Q: The target is a DNA polymerase beta domain protein region from Cyanobacterium aponinum: MTTEDIYIKYWQNKIIQQKQKNLEEKKKAREVLNKIKQVLIEEFSVNKIILFGSLLTDKFDEESDIDLAVEGIKKSDFFHAFAVVNDLGIKYMVDLKPLEDLEPYFLEKVLKKGECIYEKN

The starting binder is a nanobody: QVQLVESGGGLVQAGGSLRLSCAASGFTSRNNSTGWYRQAPGKQRELVAAIYSWGGTSYGDSVKGRFTISRGNAKNTVYLQMNSLSVEDTAVYYCARKASTRTPDGTRVPRLYWGQGTQVTVSS

This is the structural model for those sequences.
């Protein structure tokens, strides 16, 4: 086994370990997301919730935000909703955006690449 | 250590204007969304205006068109411009901001921080 072979194997193991850590972190974030979803439905009468961003990728880690786009929260309630979901996020920041206010290009990306986790009716 | 300081309150005649400031320090979170709330005696604290990290704003119905929330340039400061004030705007005004801090083990802990408040009194 050459010196280059030992180096390659070391970095391959590092990549595998990091992917496993990221998978575990995604599972934890999804558990938190389920609680956030219920509060948005029950307390804020949300009509649609779309998950987007790094939680849908293999790059989600403990530094990552939970990115949500939502439809149907009254503007006067939105900062309160933002504050409540961030309390529930515990260690994850929750970036909550109203679908109604997204620029058309960004809205298209959210709708195309996002995961709809709740839609009323 | 995070700190959130309101200033700019005072006594003003009805129809007048005031500008409130919310100065933040010690925050490391990318989420710099900031809300202004107010609480009149005997009433519940209510949202007045908010500015979000993505650039959007929201306003309470009673202040829409009269109040403007904005962010300072190179400062961690958020402003609330209050025009056409009436006696119903008399309250203590508070700013609030989300932040995340790290524990020694690297875990991020999200928090909502409140300032101490600044009194606004509108005389007729």

What is the site like?

A: It combines a helical stretch bearing the target's Phe78, Phe79 and Phe82, a strand including Met93 and Asp95, and loops rich in charged residues. Numbering runs sequentially along each chain, not by an antibody scheme. Every structure and change in binding described here is predicted, not measured.

Q: Which binds more tightly, the binder with Ser58→Glu or the starting design?

A: The starting design, by prediction, so it remains the incumbent. The edit puts a longer, negatively charged side chain in CDR2, but neither version has a reliable pose, so contacts cannot explain the loss.

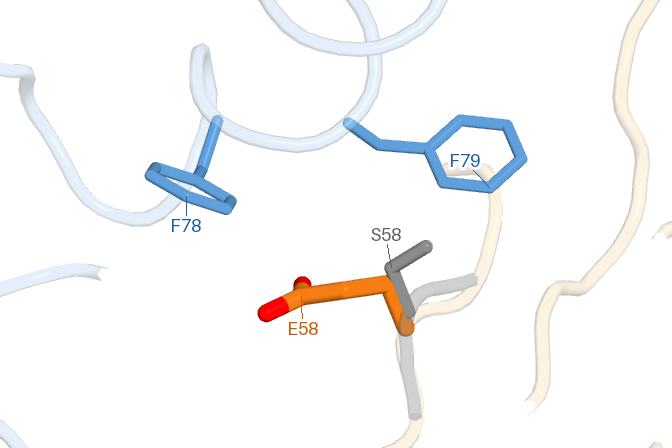
Ser58→Glu near target Phe78 and Phe79, with the old binder laid onto the new pose, the old side chain gray, the new one orange and target residues blue. The close-ups each come from a single predicted structure, whose polar contacts are dashed; a bond that most other predictions lack is treated as absent in the text.

Q: Is binding worse or better with Tyr52→Pro?

A: It is predicted to be worse. Proline removes an aromatic ring from CDR2 and constrains the backbone. Either could matter, though the binder's placement is uncertain both before and after.

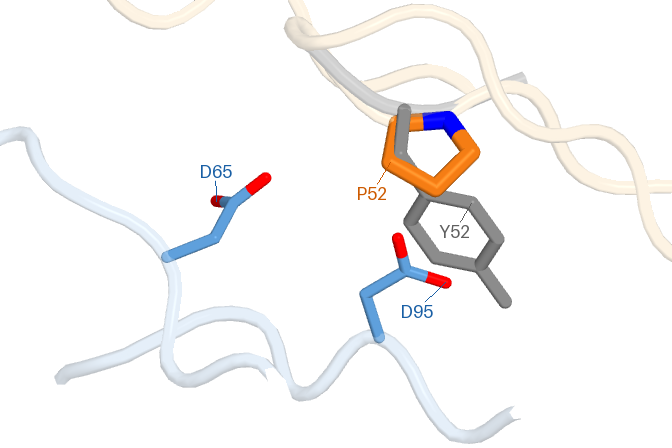
Tyr52→Pro near target Asp65 and Asp95, with the old binder laid onto the new pose.

Q: Does Ser100→Lys make the association less stable?

A: No, the modelled association becomes more stable, and this variant is the new incumbent. The binder now takes a well-defined pose, with Lys100 of CDR3 lying against the target's Met93. Lysine's long hydrocarbon stem may reach a nonpolar surface that serine is too short to cover.

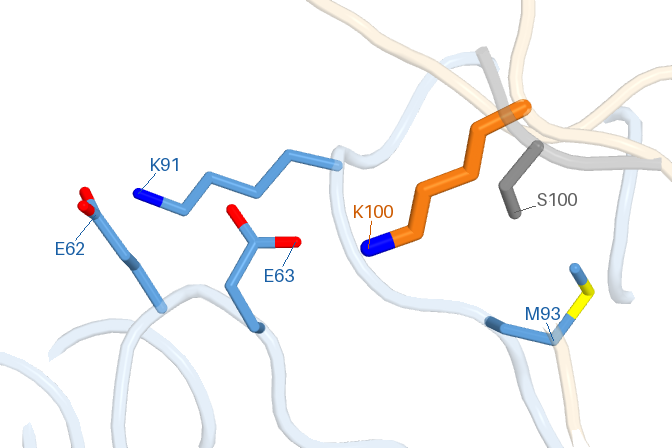
Ser100→Lys with target Glu62, Glu63, Lys91 and Met93.

Q: With Lys100 carried forward, which binds more tightly, the Ser58→Asp variant or the incumbent?

A: The prediction favors the incumbent. There, Ser58 only grazes the target's Lys75. An acid might seem a natural partner for that lysine, but aspartate leaves the binder without a dependable pose. Perhaps this spot suits a small, neutral residue.

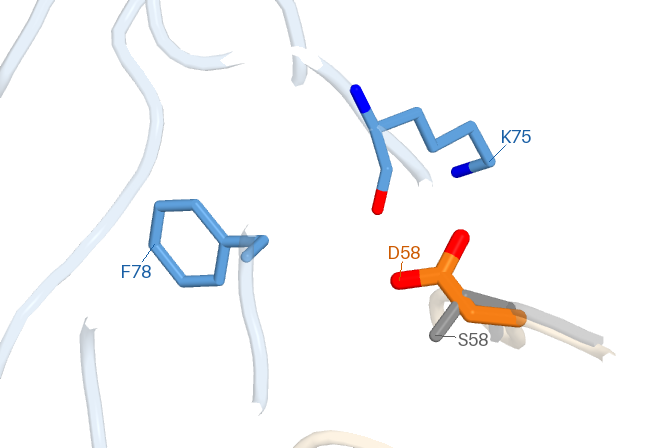
Ser58→Asp with target Lys75 and Phe78.

Q: Is binding worse or better with Tyr52→Val?

A: Far worse, as computed. In the incumbent, Tyr52 rests against the target's Phe78 and Phe79 and hydrogen-bonds to the backbone of Phe79. With valine, no clear pose emerges. Valine, like proline, offers neither ring nor hydroxyl, which suggests that being nonpolar is not enough here.

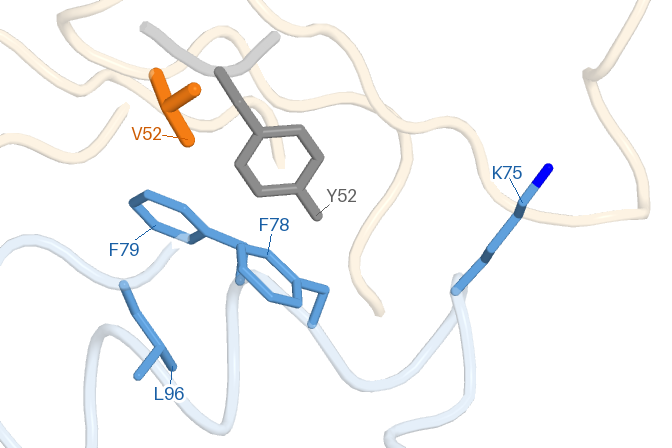
Tyr52→Val with target Lys75, Phe78, Phe79 and Leu96.

Q: Does Arg30→Ser destabilize the association?

A: No, predicted stability is about the same, and the edit is not kept. Arg30 in CDR1 has no consistent partner on the target, while serine just brushes the target's Asp65. Elsewhere, binder Trp54 gains a hydrogen bond to the backbone of target Leu96, and binder Val109 meets target Gly89. These added contacts bring no clear advantage.

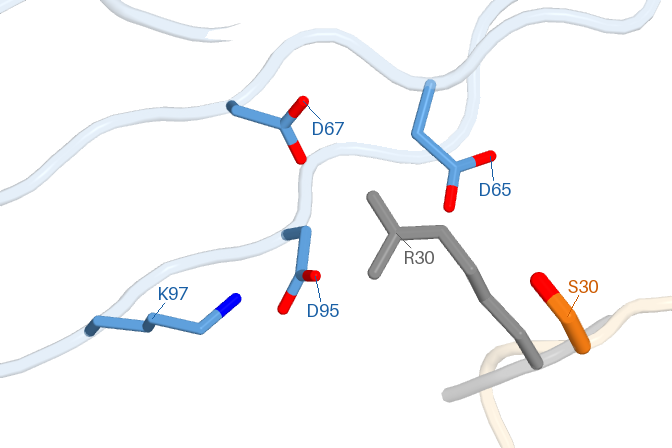
Arg30→Ser with target Asp65, Asp67, Asp95 and Lys97.

Q: Compare Ser58→Met with the incumbent: which holds the target more tightly?

A: The incumbent, by a wide predicted margin. Serine's light touch on the target's Lys75 gives way to an unsettled pose. Methionine is uncharged, so negative charge cannot explain every loss at this position, and added size may be the common problem.

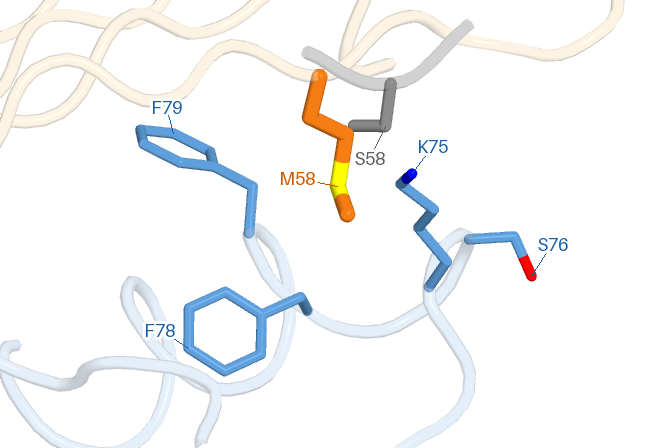
Ser58→Met with target Lys75, Ser76, Phe78 and Phe79.

Q: Does binding get worse or better with Arg30→Asn?

A: Worse, in the model. Arg30 has no lasting target contact to lose, yet the asparagine variant cannot be placed reliably. The contacts do not explain why serine is tolerated and asparagine is not.

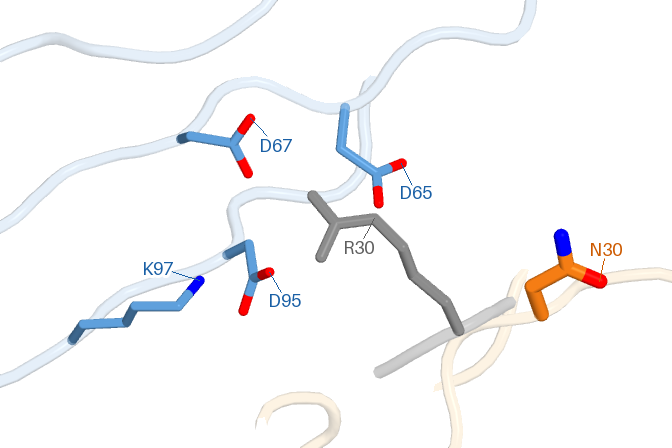
Arg30→Asn with target Asp65, Asp67, Asp95 and Lys97.

Q: Is the complex less stable with Ser58→Trp?

A: Yes, it is expected to be less stable. A bulky double ring replaces the serine beside the target's Lys75, and the pose becomes uncertain. This step fits a preference for a small residue, though size alone does not explain why methionine costs more than tryptophan.

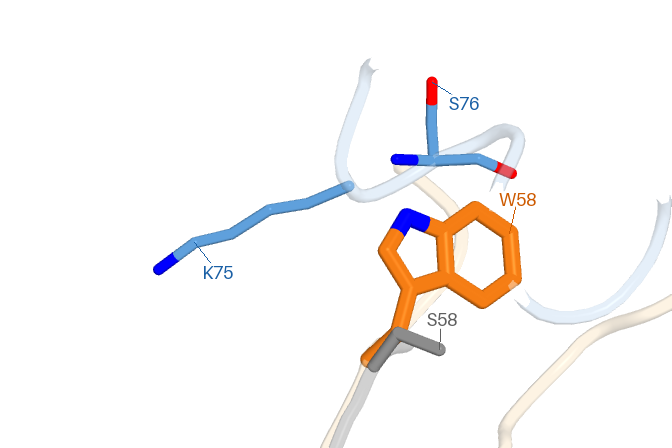
Ser58→Trp with target Lys75 and Ser76.

Q: Which binds more tightly, the Pro110→Ile variant or the incumbent?

A: The incumbent is predicted to. Its Pro110, in CDR3, nestles against the target's Asn86, Lys91, Tyr92 and Met93, whereas the isoleucine variant has no trustworthy pose. Both residues are nonpolar, so proline may matter for its compact shape or for the bend it holds in the loop.

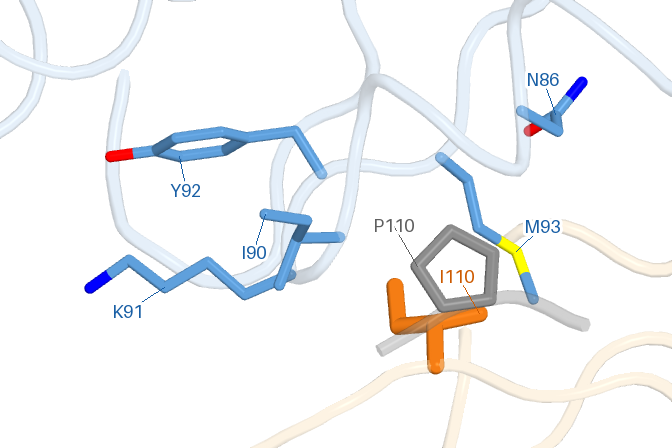
Pro110→Ile with target Asn86, Ile90, Lys91, Tyr92 and Met93.

Q: Is binding worse or better with Arg108→Asn?

A: Neither: computed binding is essentially unchanged, and the incumbent stays. Arg108 in CDR3 only skims the target's Glu63 and Lys91, and asparagine keeps the slight contact with Lys91. Arginine's length and charge seem to contribute little at this step.

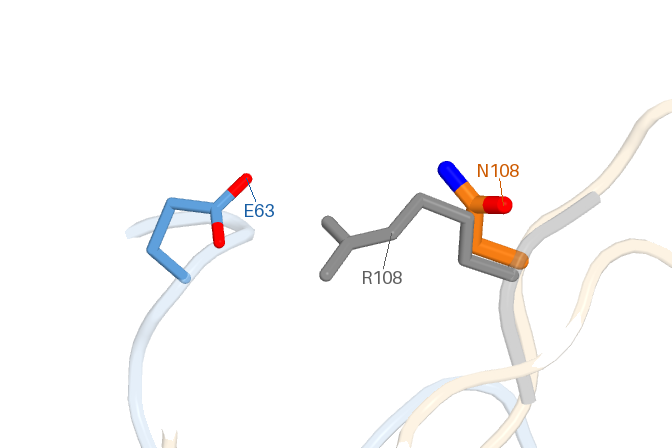
Arg108→Asn with target Glu63.

Q: Does Ala50→Ser make the association less stable?

A: Yes, predicted stability falls. Ala50 in CDR2 sits against the target's Phe79, and with serine the pose is no longer well defined. The only addition is a hydroxyl, which is probably costly to bury against a nonpolar ring without a hydrogen-bond partner.

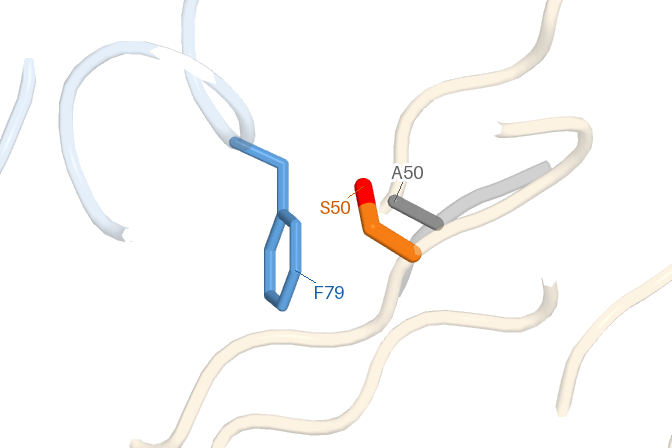
Ala50→Ser with target Phe79.

Q: Between Asn31→Lys and the incumbent, which binds more tightly?

A: The incumbent, according to the model. Asn31 in CDR1 leans on the target's Phe82 and hydrogen-bonds to its Asp95. Lysine could in principle pair with that acid, but it yields no reliable pose. The reach and geometry of the short amide may matter more than an opposite charge.

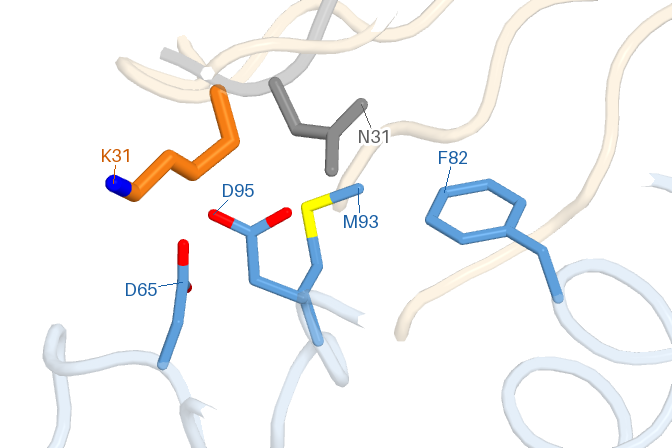
Asn31→Lys with target Asp65, Phe82, Met93 and Asp95.

Q: Is binding worse or better with Asn31→Met?

A: Predicted binding is worse, and the pose is unresolved. Methionine might suit the target's Phe82, but its side chain cannot donate a hydrogen bond to the target's Asp95, a plausible reason for the loss.

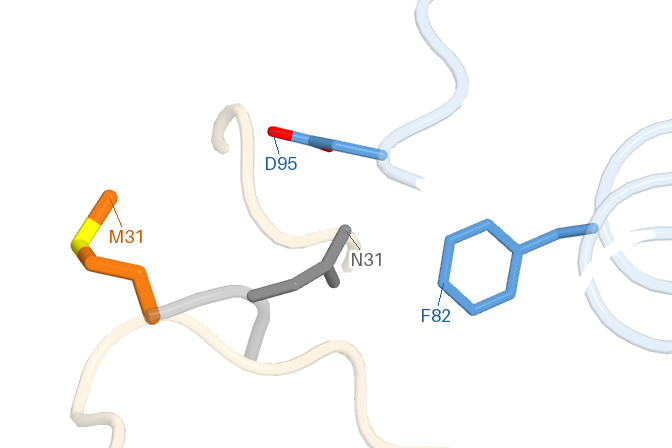
Asn31→Met with target Phe82 and Asp95.

Q: Does Asn31→Tyr destabilize the complex?

A: Yes, the modelled complex is less stable. Tyrosine offers both a ring and a hydrogen-bond donor, yet no firm pose replaces asparagine's fit with the target's Phe82 and Asp95. Like lysine and methionine, it may simply be too long.

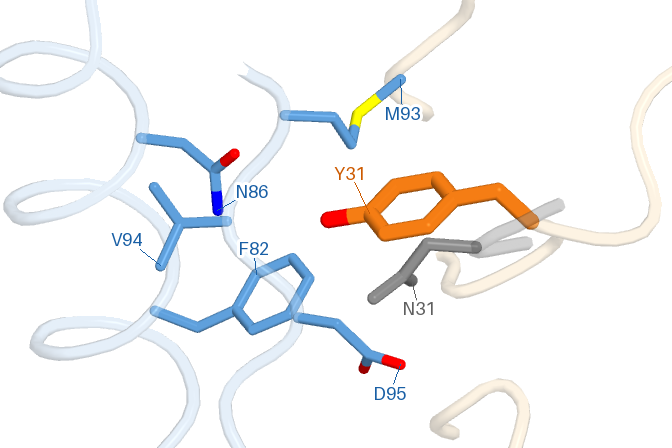
Asn31→Tyr with target Phe82, Asn86, Met93, Val94 and Asp95.

Q: Which binds more tightly, the Lys98→Val variant or the incumbent?

A: The variant, by a large predicted margin, and it becomes the incumbent. Lys98 in CDR3 lies against the target's Phe82, Asn86 and Met93 and hydrogen-bonds to the target backbone at Ala83 and Asn86. Valine gives up those bonds but keeps the packing.

Other contacts appear as well: binder Ser33 meets target Phe79, binder Asp61 forms a salt bridge with target Lys74, and the backbone of binder Leu112 hydrogen-bonds to target Asp87. A compact nonpolar side chain probably avoids burying a charge beside phenylalanine and methionine, and may let the surrounding surfaces settle closer.

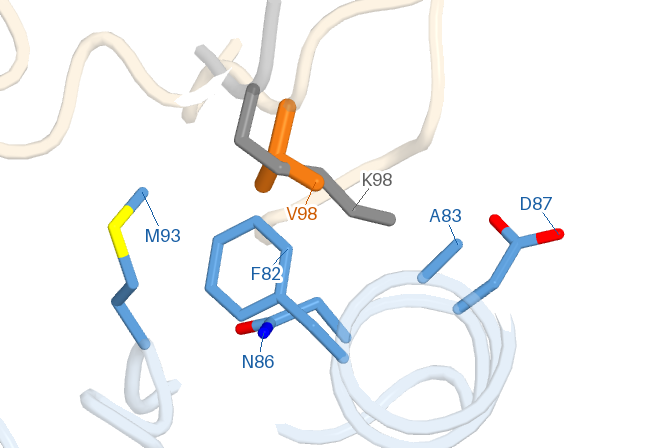
Lys98→Val with target Phe82, Ala83, Asn86, Asp87 and Met93.

Q: Which design ranks best overall?

A: The one carrying Lys98→Val + Ser100→Lys. Its interface is modelled with confidence, and it is predicted to bind far better than the start. Its sequence is: QVQLVESGGGLVQAGGSLRLSCAASGFTSRNNSTGWYRQAPGKQRELVAAIYSWGGTSYGDSVKGRFTISRGNAKNTVYLQMNSLSVEDTAVYYCARVAKTRTPDGTRVPRLYWGQGTQVTVSS

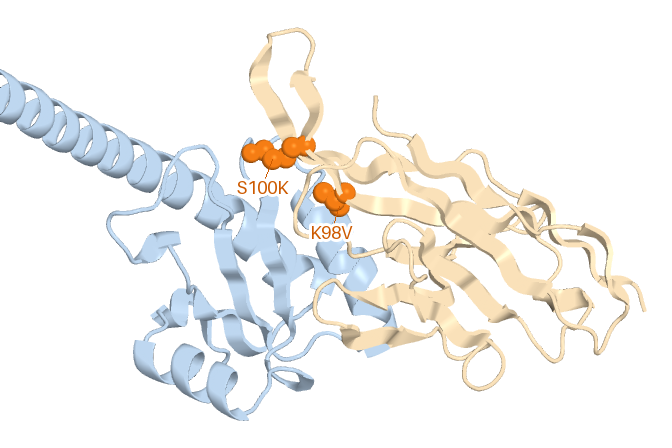
The whole final complex, with the target pale blue, the binder pale orange and the side chains of Lys98→Val + Ser100→Lys as orange spheres.

Q: What does this target want from a binder?

A: The predictions favor close, largely nonpolar cover for its phenylalanines and Met93. The target's Phe79 is surrounded by the binder's Ser33, Ala50 and Tyr52, along with framework Tyr37 and Leu47, while binder Tyr52 and Trp54 cover target Phe78. Here the comparisons support a small nonpolar residue at binder position 50 and a hydrogen-bonding aromatic at 52.

In CDR3, they favor compact valine at 98 against the target's Phe82 and Met93, and proline at 110. At 100 they favor long-reaching lysine, which in the final design both touches target Met93 and hydrogen-bonds to the backbone of target Lys91. Short, neutral polar residues do best in two other places: binder Asn31 by target Asp95, and binder Ser58 by target Lys75.

Salt bridges join binder Asp61 to target Lys74 and binder Arg108 to target Glu63 in the final model, but a contact alone does not establish importance. Replacing Arg108 makes little difference while Lys98 is present, and no step tests binder positions 33, 37, 47, 54, 61, 109 or 112.

The predictions argue against larger residues at binder positions 31 and 58, a hydroxyl at 50, losing the tyrosine at 52 or the proline at 110, lysine at 98 and, for unclear reasons, asparagine at 30. They also discourage adding a charge merely because its opposite lies nearby on the target.